A helical minibinder against a YdhG-like protein

The starting design is a 72-residue minibinder that lays its first helix across the strands and loops of a YdhG-like domain-containing protein from Gammaproteobacteria. All structures and binding changes described here are computed predictions, not measurements.

Target sequence: MVQLKTQENDASVLEFLNTVANKTRQKDSLVVTELMAKASLERAKMWGGSIIGFGKHHYKYADGRDANICKIGFSPRANSLVFYLGNFEHRQALLNRLGKHRVSGSNGVGCLYINKLDDIDLPVLEEIFNNAFHHSKH

Starting design: MKIEFELEEEVQDIIFYLRIQRVQGGGKMKELLSEIISIIEKFNPEKDEEILKIIEDNSDPEEILKELKKLQ

At one end of this helix, the binder's Glu9 and Asp13 form salt bridges with target Arg77. In the middle, its Phe16 and Ile20 rest on a largely hydrophobic surface that includes target Ile69 and Tyr84, while its Tyr17 lies against target Gly86, Gly110 and Cys111. Farther along, binder Arg19 and Arg22 hydrogen bond to target Tyr59. The binder's third helix and the following loop reach target Ser106 and Asn107.

The first trial, I20W, is a much poorer predicted binder than the starting design. The isoleucine, in the first helix, fits against target Ile69, Lys71 and Tyr84, whereas the tryptophan variant cannot be placed reliably on the target. The indole is probably too bulky for this site, and isoleucine stays.

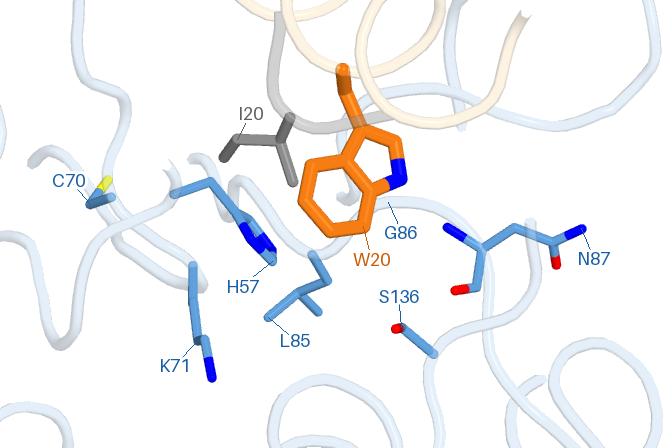
I20W near target Cys70, Lys71 and Gly86, with the old side chain gray, the new one orange and target residues blue. Dashes in these pictures mark polar contacts in a single prediction; the description keeps to bonds found in a majority of the models.

E56Q is a predicted gain and becomes the best design so far. In the third helix, Glu56 hydrogen bonds through its backbone to target Ser106, while the uncharged glutamine only grazes target Ser104 to Ser106. Elsewhere, binder Tyr17 and Gln21 reach target Gly108, and binder Ile55 meets target Val109. The benefit may therefore come from how this target loop settles against the binder.

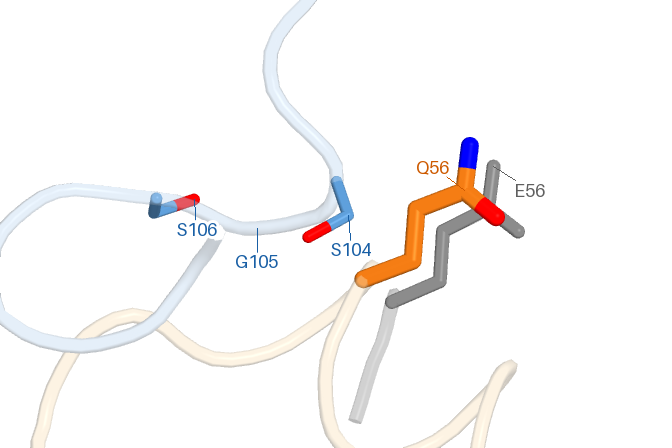
E56Q beside target Ser104, Gly105 and Ser106.

Y17M/I20L is predicted to be neutral and is not kept. Methionine preserves much of the tyrosine's packing but loses its hydrogen bond to the backbone of target Gly86. Leucine retains target Tyr84 while letting go of Ile69 and Cys70. The thinner contacts do not explain the unchanged result, though an aromatic ring at binder position 17 appears dispensable.

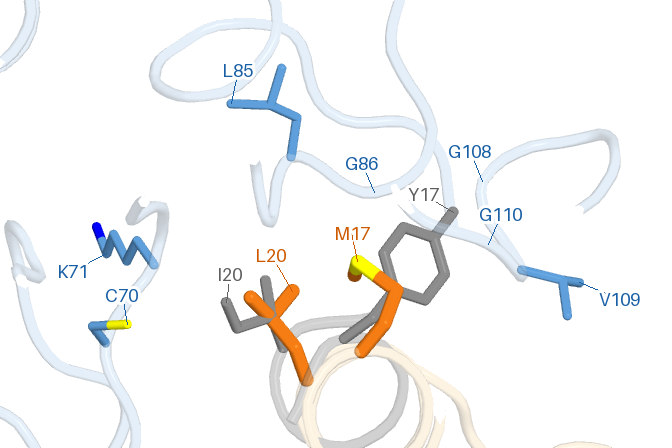
Y17M/I20L with target Cys70, Lys71, Gly86 and Gly110.

With K42R/N58K, computed binding stays about level, and neither mutation is retained. Binder position 42, in the second helix, makes no lasting target contact with either side chain. Loop position 58 only brushes target Ser106, before and after. The binder's recently gained contacts with target Gly108 and Val109 disappear without evident cost, so they alone may not account for the benefit of Gln56.

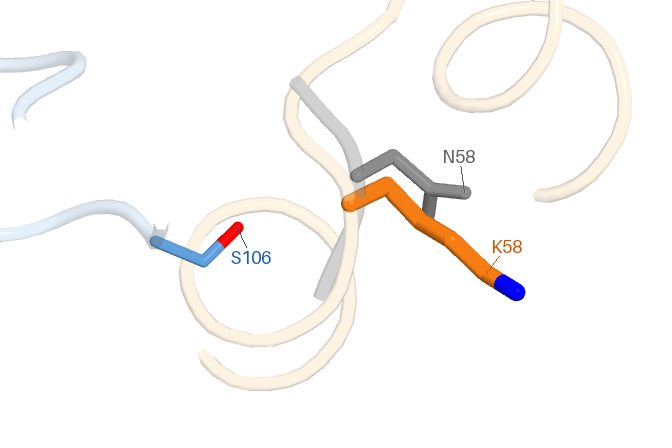
N58K next to target Ser106.

Y17N/I55M gives a large predicted gain, and both mutations enter the best design so far. Where the tyrosine lay across the target's loops with a hydrogen bond to Gly86, asparagine bonds to the backbone of target Leu85, Gly86, Gly108 and Gly110. A small amide that both donates and accepts hydrogen bonds is well suited to backbone left accessible by glycines. Met55, in the third helix, touches target Val109 as the isoleucine did. The new network is a plausible cause, but the two mutations are not tested separately.

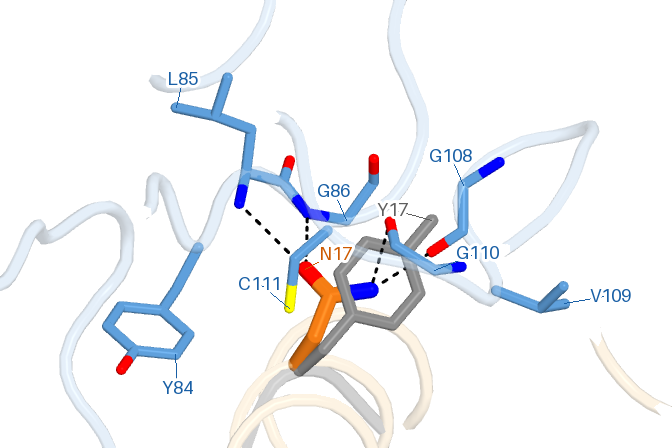
Y17N among target Leu85, Gly86, Gly108 and Gly110.

V23A/G25S is predicted to be tolerated, with no advantage, and is set aside. Near the end of the first helix, alanine keeps the valine's contact with target His57 but no longer reaches Tyr59 or Ile69. Binder position 25, in the next loop, has no steady partner as glycine or serine. The valine's extra packing seems to matter little.

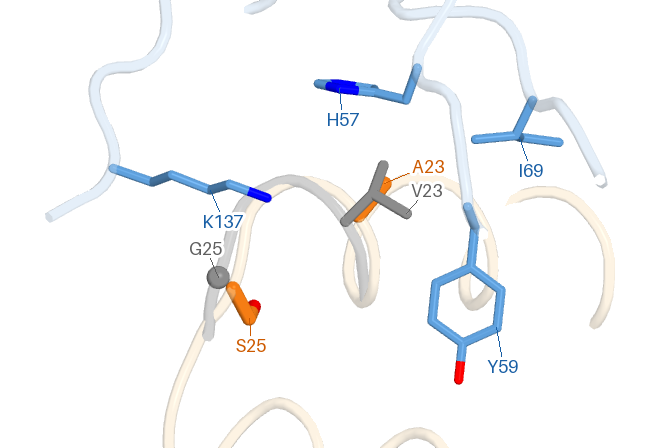
V23A/G25S with target His57, Tyr59 and Ile69.

F16D/E41S is predicted to be strongly deleterious and is dropped. Binder Phe16 lies among target Thr6, Trp47, Ile51, Ile69, Cys70 and Tyr84, and aspartate loses Trp47, Ile69 and Cys70. In the second helix, serine gives up only the glutamate's faint contact with target Lys5. The likelier culprit is the carboxylate at position 16, which would be costly to strip of water in such nonpolar surroundings.

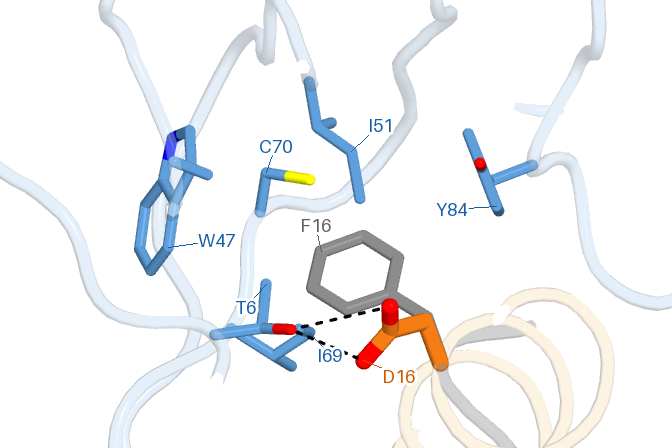
F16D amid target Trp47, Ile51, Ile69 and Tyr84.

Computed binding goes down sharply with D13L/M55H, which is discarded. Binder Asp13 pairs with target Arg77 and hydrogen bonds to Tyr84 and Tyr113, interactions that a leucine side chain cannot make. Histidine also puts a polar ring where Met55 meets target Val109. No dependable arrangement of the complex emerges, and either mutation could contribute.

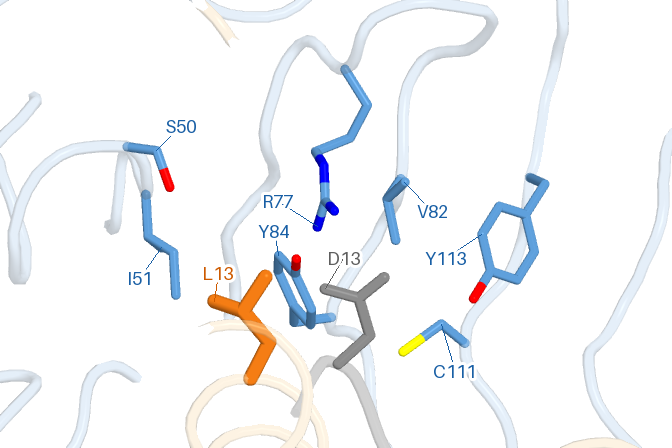
D13L near target Arg77, Tyr84 and Tyr113.

D13F/I20L is also a large predicted loss and is not carried forward. Phenylalanine leans on target Ile51 and Arg77 but forfeits the aspartate's salt bridge and hydrogen bonds. Leucine again holds only target Tyr84. The binder shifts, and its Glu10 replaces Glu9 as the partner of target Arg77. Since I20L was tolerated in another pairing, suspicion falls mainly on position 13.

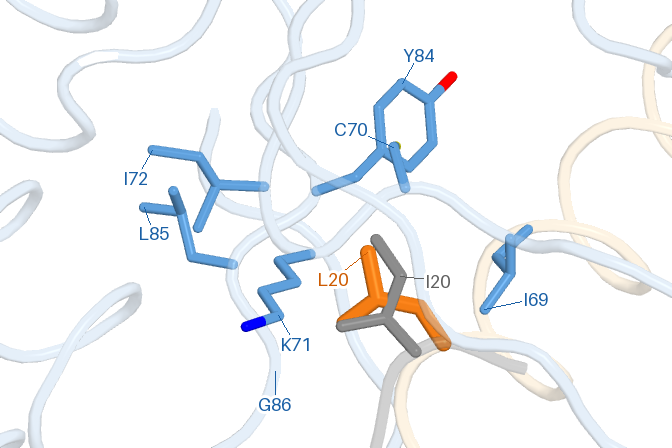
I20L with target Ile69, Cys70, Lys71 and Tyr84.

R22I/V23Y is a poorer predicted binder, so the best design so far stands. Arg22, late in the first helix, both lies against target Tyr59 and hydrogen bonds to it, while isoleucine makes no steady contact. The new binder Tyr23 keeps target His57 and Ile69 but exchanges Tyr59 for Lys71. Both mutations thus withdraw from target Tyr59, which may explain the decline.

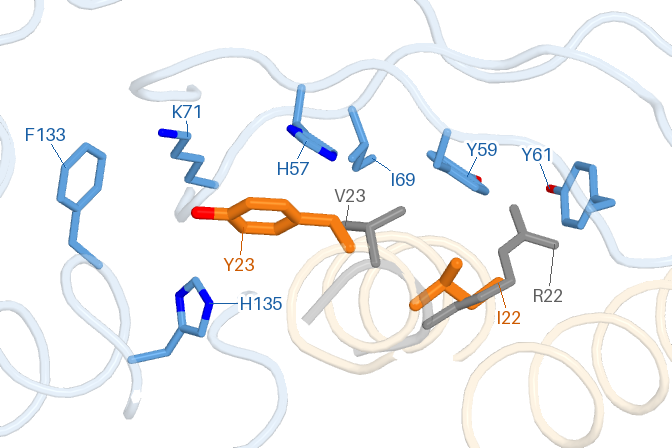
R22I/V23Y beside target His57, Tyr59, Ile69 and Lys71.

F43L is predicted to be neutral and is not adopted. The residue sits in a binder loop, and neither phenylalanine nor leucine engages the target. An exchange of hydrophobic side chains away from the interface has little obvious means of affecting recognition.

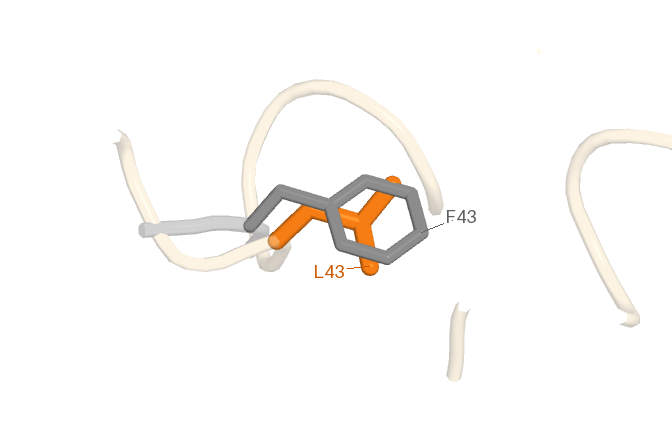
F43L, with no target residue close enough to be drawn.

K30R leaves computed binding essentially unchanged, and lysine remains. This position in the binder's second helix keeps its positive charge, and the arginine finds no lasting partner on the target, just as the lysine found none.

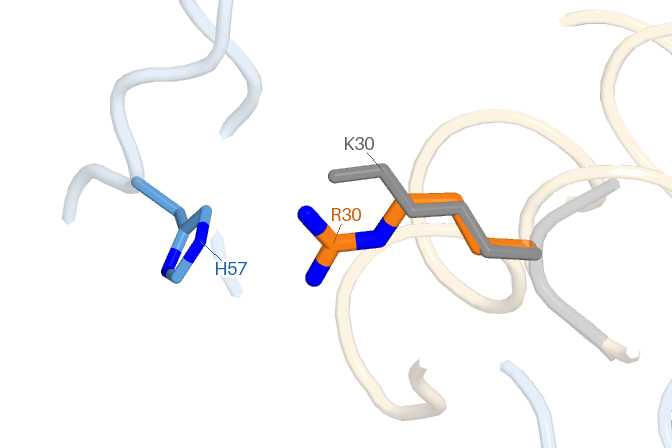
K30R and target His57.

D13Q/F16L is predicted to be severely damaging and is rejected. Glutamine can hydrogen bond, but it is longer than aspartate and has no charge to offer target Arg77. Leucine is hydrophobic, but offers less surface than phenylalanine to the patch around target Trp47 and Ile51. The variant has no well-defined placement, so even these moderate changes seem too much when made together.

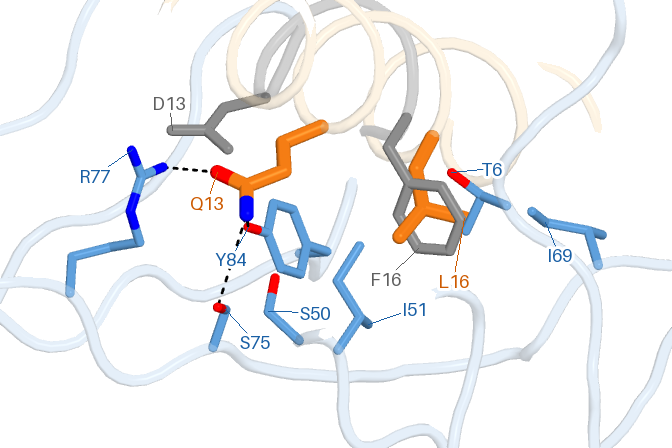
D13Q/F16L near target Ile51, Ile69, Arg77 and Tyr84.

R22D is a predicted loss and is not kept. The short aspartate loses the arginine's packing and hydrogen bond with target Tyr59. The binder moves, and its Asn17 no longer bonds to target Gly108 and Gly110, though it gains Val109. This single mutation suggests that Arg22 helps hold the helix in position, and that its removal could also account for the R22I/V23Y result.

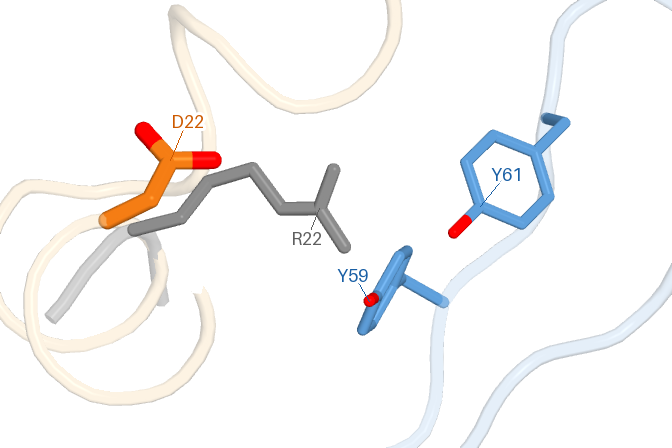
R22D beside target Tyr59 and Tyr61.

Q21M/V23L is predicted to be tolerated without improvement, and is left behind. Methionine packs against target Gly86, Gly108 and Val109 as the glutamine did, but cannot repeat its hydrogen bonds to the backbone of Asn107 and Val109. Leucine has the same partners as valine, target His57, Tyr59 and Ile69. Binder position 21 apparently does not require a polar side chain.

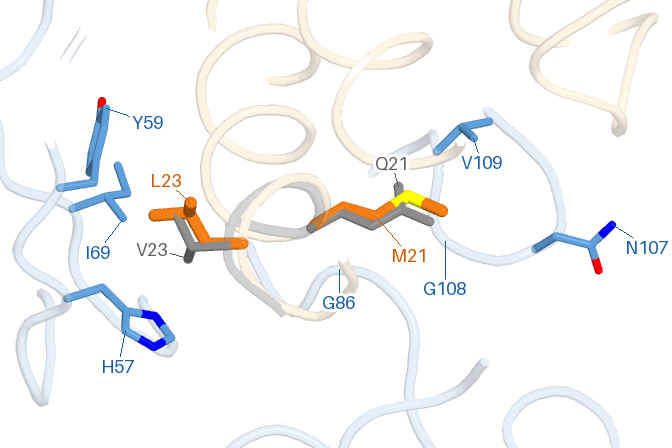
Q21M/V23L with target His57, Tyr59, Gly108 and Val109.

E10L/D13L is a much poorer predicted binder and is discarded. These acids lie about a turn apart on the first helix, with Glu10 paired to target Arg102 and Asp13 to target Arg77. Leucines can form neither salt bridge, and the position of the binder becomes uncertain. The likely cause is the loss of charge complementarity, though the share of each mutation is unknown.

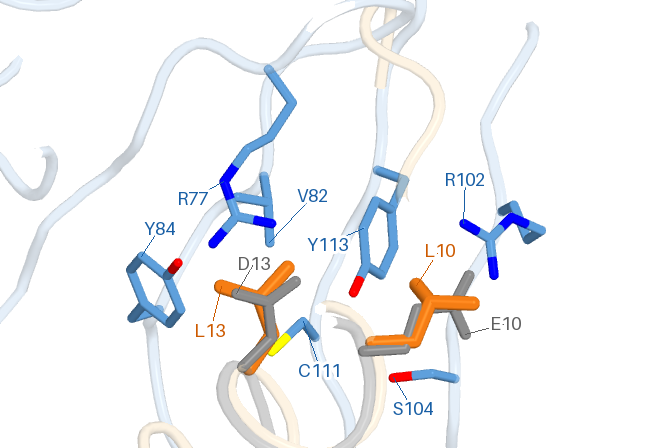
E10L/D13L laid onto the earlier design's pose, near target Arg77, Arg102 and Tyr113.

With I20F/Q56H, computed binding goes down steeply, and both mutations are dropped. Binder Ile20 nestles among target Ile69, Cys70, Lys71 and Tyr84, and Gln56 rests on target Ser104. The variant yields no trustworthy complex in which to trace new contacts. Its resemblance to I20W suggests that an aromatic ring crowds position 20, although the histidine may also play a part.

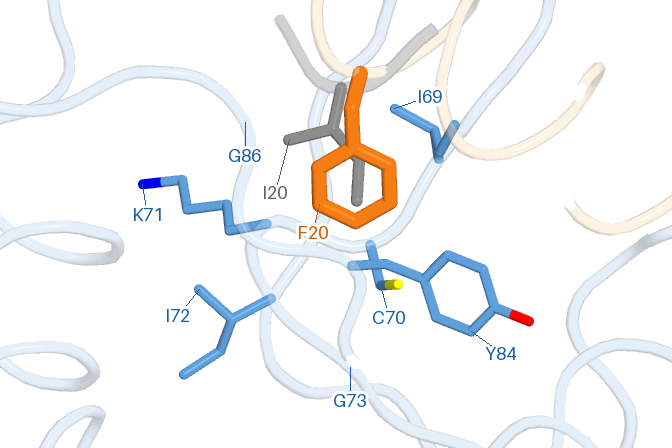
I20F among target Ile69, Cys70, Lys71 and Tyr84.

Q21F/V23A is predicted to be advantageous and becomes the best design so far. Phenylalanine trades the glutamine's hydrogen bonds to the target backbone for packing on Asn87 and Gly108, where a flat ring may lie comfortably. Alanine again touches only target His57. Nearby, binder Ile20 gains target Gly86, and binder Asn17 adds a bond to the backbone of target Val109. The earlier neutral result with V23A/G25S hints that the ring matters more, but the gain belongs to the pair.

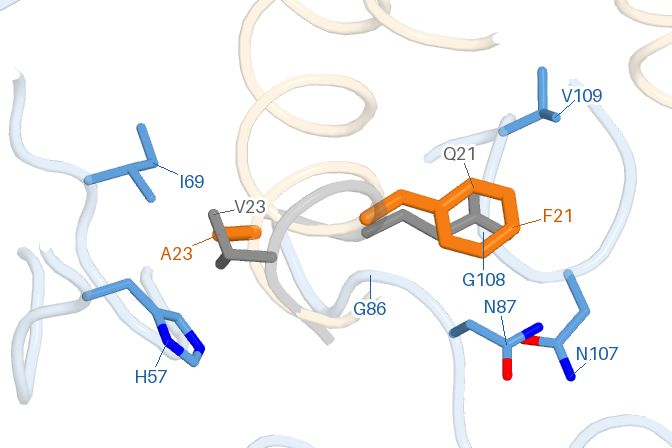
Q21F/V23A with target His57, Asn87 and Gly108.

E10F/N58S is predicted to be strongly damaging and is not retained. Glu10 forms a salt bridge with target Arg102 and packs against Tyr113, whereas phenylalanine merely skims Ser104 and Tyr113. Serine at binder position 58 loses only a slight contact with target Ser106. Because lysine was tolerated there, the missing salt bridge is the more probable explanation.

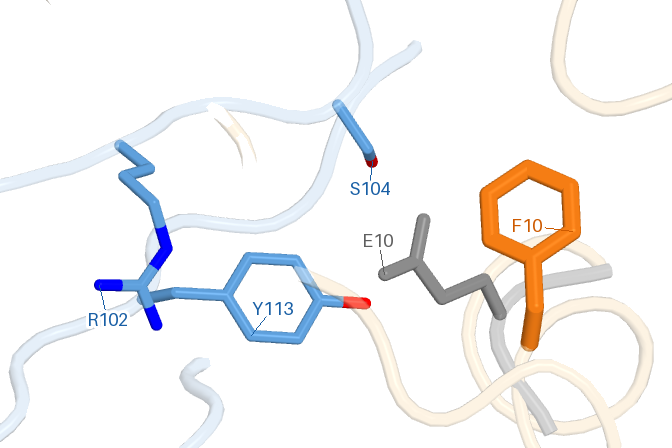
E10F near target Arg102, Ser104 and Tyr113.

The best design overall carries Y17N/Q21F/V23A/I55M/E56Q. It is a far better predicted binder than the start, and its interface is modelled with confidence.

Final design: MKIEFELEEEVQDIIFNLRIFRAQGGGKMKELLSEIISIIEKFNPEKDEEILKIMQDNSDPEEILKELKKLQ

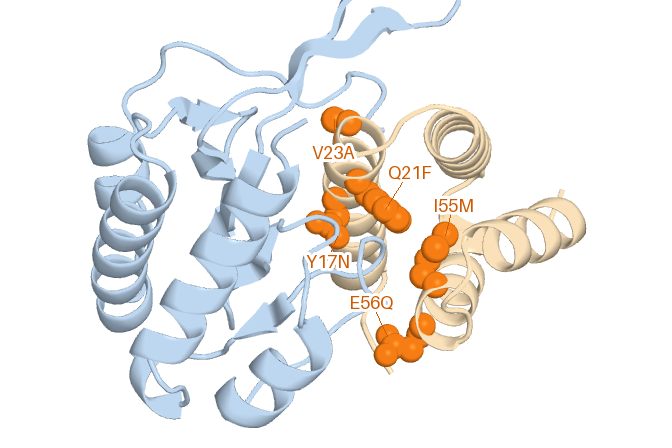
The final complex, with the target pale blue, the binder pale orange and the side chains that differ from the start as orange spheres.

The predictions favor a binder whose first helix changes chemistry along its length to match the target. It begins with acids, Glu9 and Asp13 facing target Arg77 and Glu10 facing target Arg102. Every variant that replaces Glu10 or Asp13 is a large predicted loss, although each also carries another mutation. In the middle, the favored residues are Phe16, on the hydrophobic patch around target Trp47 and Ile51, and a compact aliphatic side chain such as Ile20, against target Ile69 and Tyr84.

Toward the target's glycine-rich loop, the predictions favor a small amide at binder position 17 to bond with the backbone and a ring at position 21 to lie against it, each introduced as part of a pair. Met55 and an uncharged Gln56 support this side from the third helix. Binder Arg22 is worth keeping for target Tyr59, while position 23 accepts alanine, valine or leucine. Conservative changes away from the interface offer no predicted benefit. The changes to avoid are removing the acids at positions 10 and 13, shrinking or charging position 16, placing an aromatic ring at position 20, and giving up the arginine at position 22.